# Substitutions in a minibinder against a Frankiaceae IPT/TIG domain-containing protein

The target was an IPT/TIG domain-containing protein from Frankiaceae.

Target sequence: MRGLSRTKALVLTAATGASLAMVPAAAASAGTTNNPLTVAGTVRCVLGTPVSLKITGGGESHGGVVGPGGQFSIFFGNPQLPSTAKAEVRCDVGQTRTYPSTTFNMVRPAVGQTLVVNLNVA

Starting binder sequence: SMLVINLDLEEAKRRFEKTLDEVHERVLELLKQGGRMVRFRIGKTEVQFWVAKSMTSKKDIRKFVKKGLRVAIKLAEEAQ

Nothing here was measured in the lab: every structure and every effect on binding is a computed prediction.

Step 1. When S1Y was introduced into the binder, the predicted complex with the target was weaker. Binder S1 sat in the N-terminal loop and made no lasting contact with the target. With a bulky tyrosine in its place, the binder could not be positioned reliably, so the contacts offered no explanation for the loss. The starting sequence remained the working design.

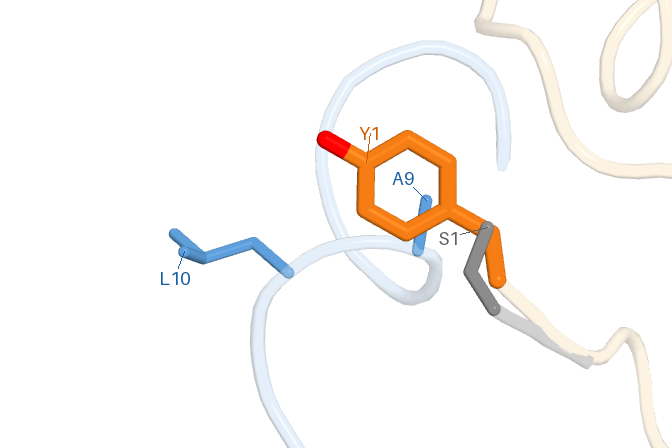
S1Y laid onto the earlier design's pose near target A9 and L10, with the old side chain in gray, the new one in orange and target residues in blue. Throughout, dashed lines are the polar contacts of just the one model drawn; the description keeps to bonds found in a majority of the models.

Step 2. In this binder, E29S did not appreciably alter predicted binding. Position 29 lay in helix 2, and neither the glutamate nor the smaller, neutral serine held a steady contact with the target. The pose moved, but a negative charge here appeared to contribute little. The working design kept E29.

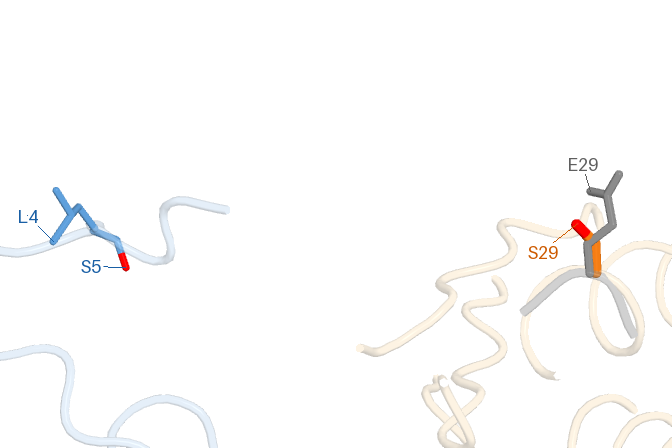
E29S on the binder, shown with target L4 and S5.

Step 3. F64M seemed to hurt binding in the prediction. Binder F64, in helix 3, had rested against target V65 and G67, while the methionine variant had no dependable pose. Glycine leaves the backbone exposed, and a flat, rigid ring probably covered that surface better than a flexible methionine could. F64 stayed.

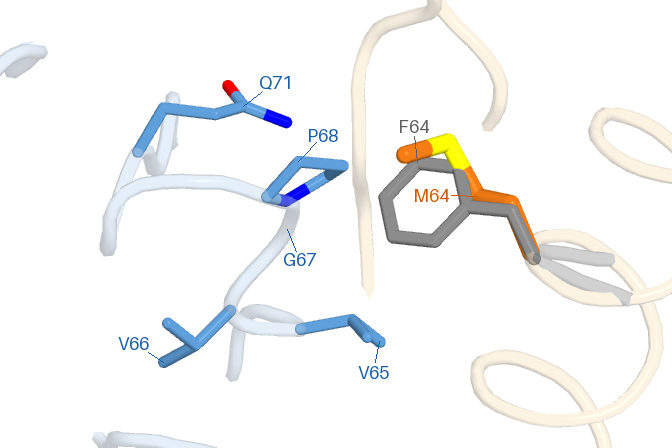
F64M laid onto the earlier design's pose, with target V65, V66, G67, P68 and Q71.

Step 4. For the K67A variant, the interface was predicted to bind worse. Binder K67, one turn further along helix 3, had packed against target V51 and V65 and hydrogen-bonded to the backbone of target V66. Lysine suits such a spot because it has a long hydrocarbon stem and a polar tip. Alanine has neither, which may be why the variant could not be docked with confidence. The substitution was dropped.

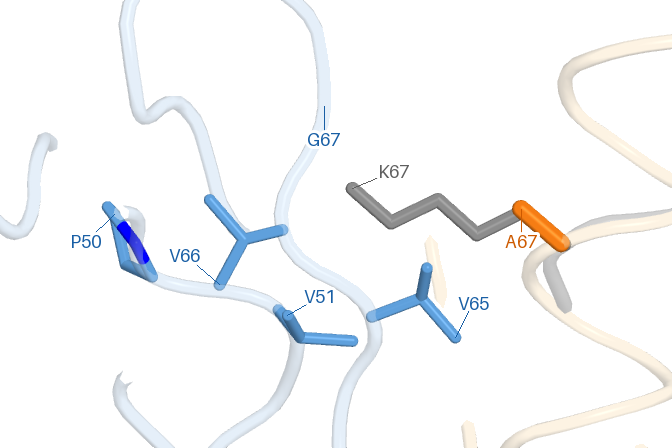
K67A overlaid on the earlier design's pose, with target P50, V51, V65, V66 and G67.

Step 5. Against the working design, K67E likely lost on predicted binding. No reliable pose emerged to show whether glutamate could take over the lysine's packing on target V51 and V65. A carboxylate cannot donate a hydrogen bond to the backbone of target V66, however. Read alongside the alanine result, this suggested that the position needed both reach and a donor at the tip, and K67 was retained.

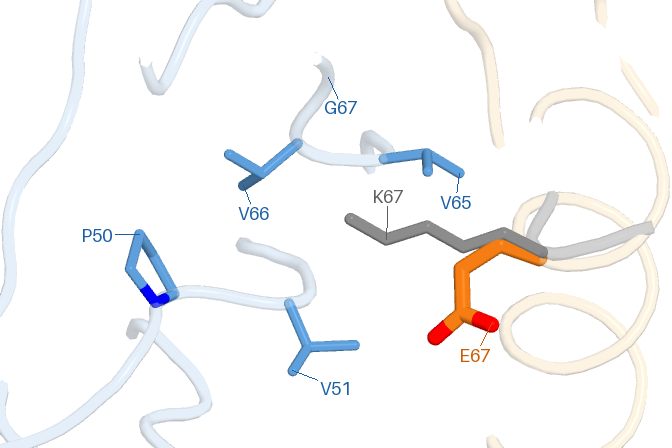
K67E overlaid on the earlier design's pose, beside target V51, V65 and V66.

Step 6. When Q48R was introduced, the modelled complex was weaker. Binder Q48 sat in strand 3, which paired with a target strand through backbone hydrogen bonds to G63 and V65. It also packed against target I74 and F75 and hydrogen-bonded to the F75 backbone. The arginine variant had no trustworthy placement, perhaps because the side chain was too long for this site, its positive charge was unwelcome, or both. The working design was unchanged.

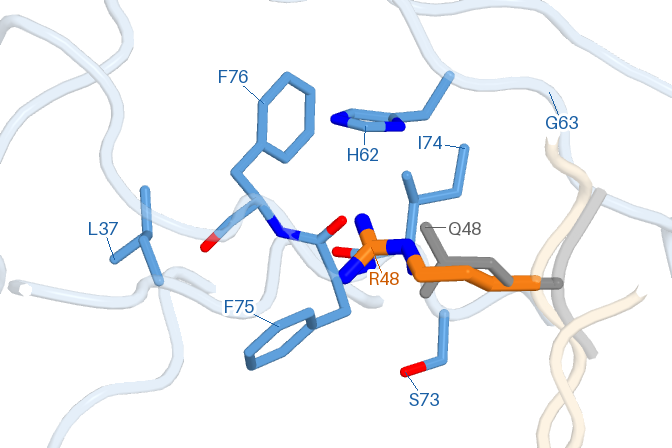
Q48R laid onto the earlier design's pose, with target residues including H62, G63, S73, I74 and F75.

Step 7. In this binder, Q48D greatly boosted predicted binding. Aspartate preserved the strand pairing with target G63 and V65, the packing on target I74 and the hydrogen bond to the target F75 backbone, although it no longer packed against F75. The pose shifted and more of the binder joined in: M37 met target I74, R39 hydrogen-bonded to the backbone of target F75, and W50 leaned on target Q71. A shorter, negatively charged side chain may have let the surrounding sheet settle more closely against the target. Q48D was carried forward into the working design.

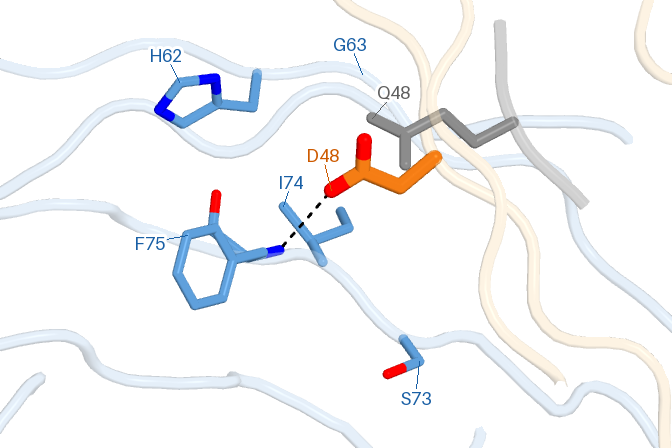
Q48D on the binder, shown with target H62, G63, S73, I74 and F75.

Step 8. K74E seemed to help binding in the model. Binder K74, in helix 3, had no persistent target contact in the working design, and in the starting design it had sat close to the like charge of target R97. With glutamate, the pose adjusted and the new side chain packed against target R90, forming salt bridges with R90 and R97. The charge reversal plausibly turned an unfriendly, positive patch of the target into a source of attraction. The working design now carried Q48D and K74E.

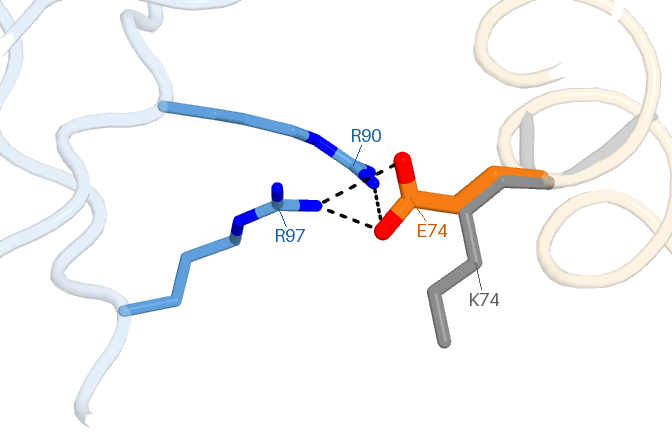
K74E on the binder, shown with target R90 and R97.

Step 9. For the W50F variant, the interface was predicted to bind about the same. Binder W50, in strand 3, packed against target S73 and used its backbone to hydrogen-bond to target Q71. Phenylalanine did both as well, despite a change in pose. The smaller aromatic ring appeared sufficient but offered no advantage, so W50 stayed.

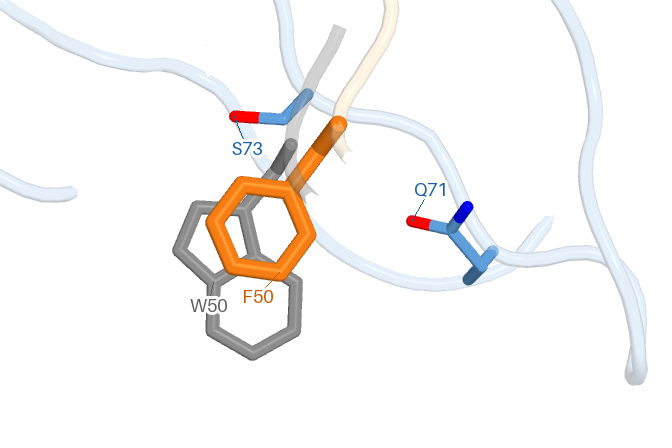
W50F on the binder, beside target Q71 and S73.

Step 10. Against the working design, R39I was predicted to lose on binding by a wide margin. Binder R39 had reached from strand 2 to hydrogen-bond to the backbone of target F75, whereas isoleucine found no steady partner. The pose changed and other contacts disappeared: binder M37 left target I74, binder V47 left target G63, and binder E46 lost its hydrogen bond to target H62. The long, polar arginine probably helped hold the whole sheet in position, which a short hydrophobic residue could not do. R39 was kept.

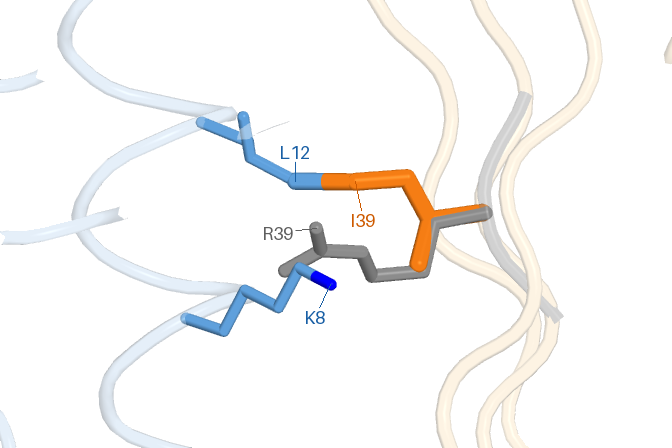
R39I with the old binder laid onto the new pose, shown with target K8 and L12.

Step 11. When F49S was introduced, the computed complex was about as tight as before. Binder F49, in strand 3, lay against target V65, and the much smaller serine still touched it. In the shifted pose, binder M37 lost target I74, while binder M2 and V4 made backbone hydrogen bonds with target A15 and T13, respectively, and binder N6 packed against target V11. These gains and losses may have cancelled out, so the tie did not prove that the ring was idle. The working design kept F49.

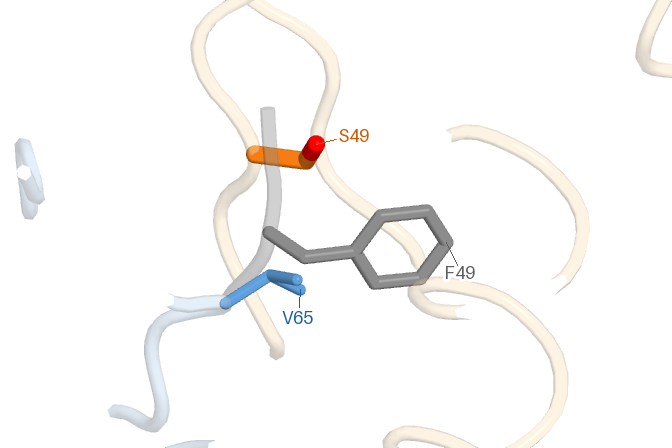
F49S on the binder, beside target V65.

Step 12. In this binder, R26K left predicted binding essentially unaltered. Binder R26, in helix 2, had rested on target M22, and after a shift in pose the lysine lay against target G17 instead. Both side chains are long and positive, and trading one packing partner for another appeared to matter little. The substitution was not adopted.

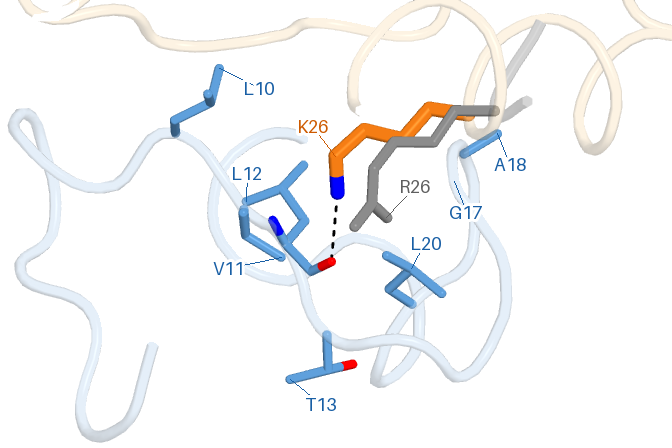
R26K on the binder, with target residues including L12, G17, A18 and L20.

Step 13. G68L seemed to hurt binding badly in the prediction. Binder G68, in helix 3, only grazed target V65, around which binder F49, F64, K67 and V71 were already gathered. The leucine variant could not be placed with any confidence. Glycine's value here was probably the space it left, and a branched side chain may have crowded target V65 or the binder's own residues. G68 stayed.

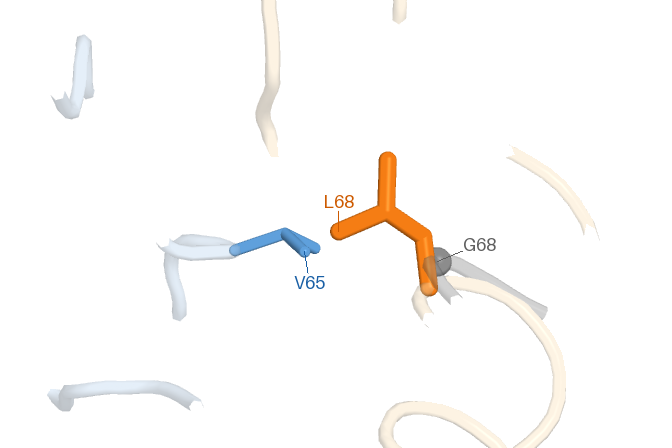
G68L laid onto the earlier design's pose, beside target V65.

Step 14. For the D48A variant, the interface was predicted to bind far worse. Binder D48 had paired with target G63 and V65, packed against target I74 and hydrogen-bonded to the target F75 backbone. Alanine could in principle keep the strand pairing, yet it gave no reliable pose. Simply making room was therefore unlikely to explain the benefit of aspartate, and its carboxylate seemed to matter. D48 was retained.

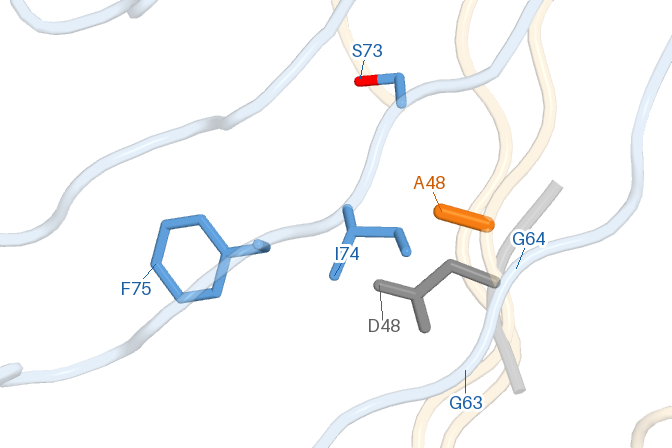
D48A on the binder, shown with target G63, G64, S73, I74 and F75.

Step 15. Against the working design, D48N likely lost heavily on predicted binding. Asparagine, nearly the same shape as aspartate but neutral, kept the same contacts and added a hydrogen bond to the backbone of target G63. As the pose moved, binder R39 gained packing on target F75 and binder M37 lost target I74. These changes did not account for so large a drop. Since aspartate outranked glutamine, arginine, alanine and asparagine, a reasonable inference was that the site favored a negative charge on a short side chain. The working design kept D48.

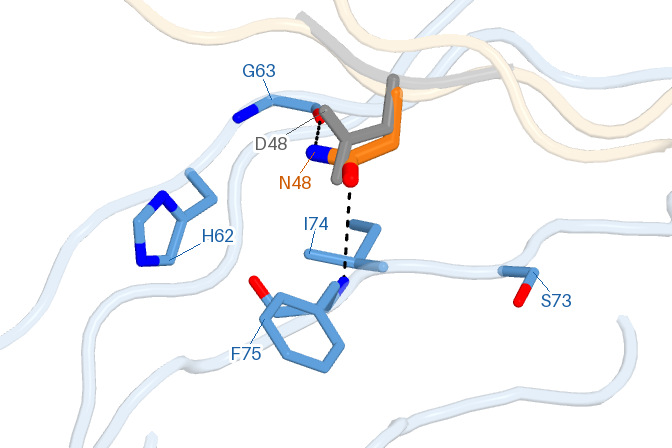
D48N on the binder, shown with target H62, G63, S73, I74 and F75.

Step 16. When E11L was introduced, the predicted complex was no different in strength to speak of. Binder E11, in helix 1, had no stable contact with the target, while leucine packed against target L20 and A21. The hydrophobic pairing made chemical sense, but this extra contact away from the paired strands brought no clear benefit. E11 stayed.

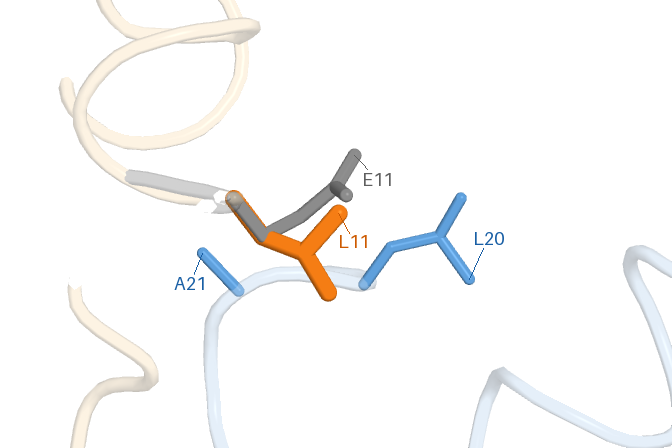
E11L with the old binder laid onto the new pose, shown with target L20 and A21.

The best design overall was the one from step 8, carrying Q48D and K74E. It was predicted to bind far better than the starting design, and its interface was modelled with confidence.

Final binder sequence: SMLVINLDLEEAKRRFEKTLDEVHERVLELLKQGGRMVRFRIGKTEVDFWVAKSMTSKKDIRKFVKKGLRVAIELAEEAQ

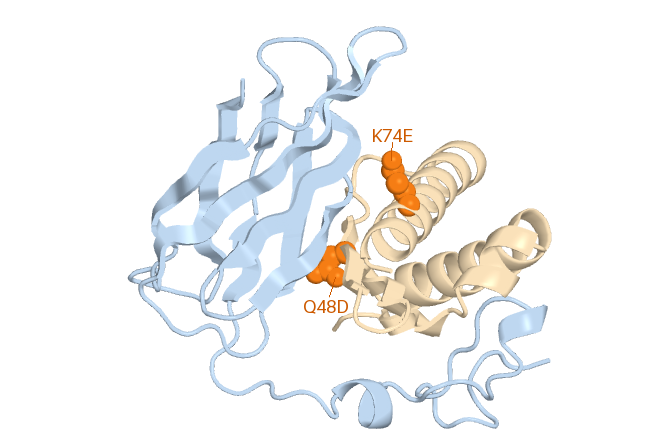
The whole final complex, with the target in pale blue, the binder in pale orange and the Q48D and K74E side chains as orange spheres.

Against this target, the predictions favored a binder strand, here residues 46 to 50, that paired with the target backbone at G63 and V65. Binder position 48 did best with a short, acidic aspartate, and even its neutral lookalike was a poor replacement. On the neighboring strand, binder position 39 did much better with an arginine able to reach the target F75 backbone than with isoleucine. Binder position 50 accepted either tryptophan or phenylalanine against target S73.

Along binder helix 3, the predictions favored an aromatic ring at 64 over target V65 and G67, a long hydrogen-bond donor at 67 for the target V66 backbone, glycine at 68, and an acidic residue at 74 facing target R90 and R97. They argued against bulk at 68, a short or acidic side chain at 67, a positive charge at 48 or 74 and, for unclear reasons, tyrosine at position 1. The substitutions tried at binder positions 11, 26, 29 and 49 made little predicted difference, even when they created new contacts.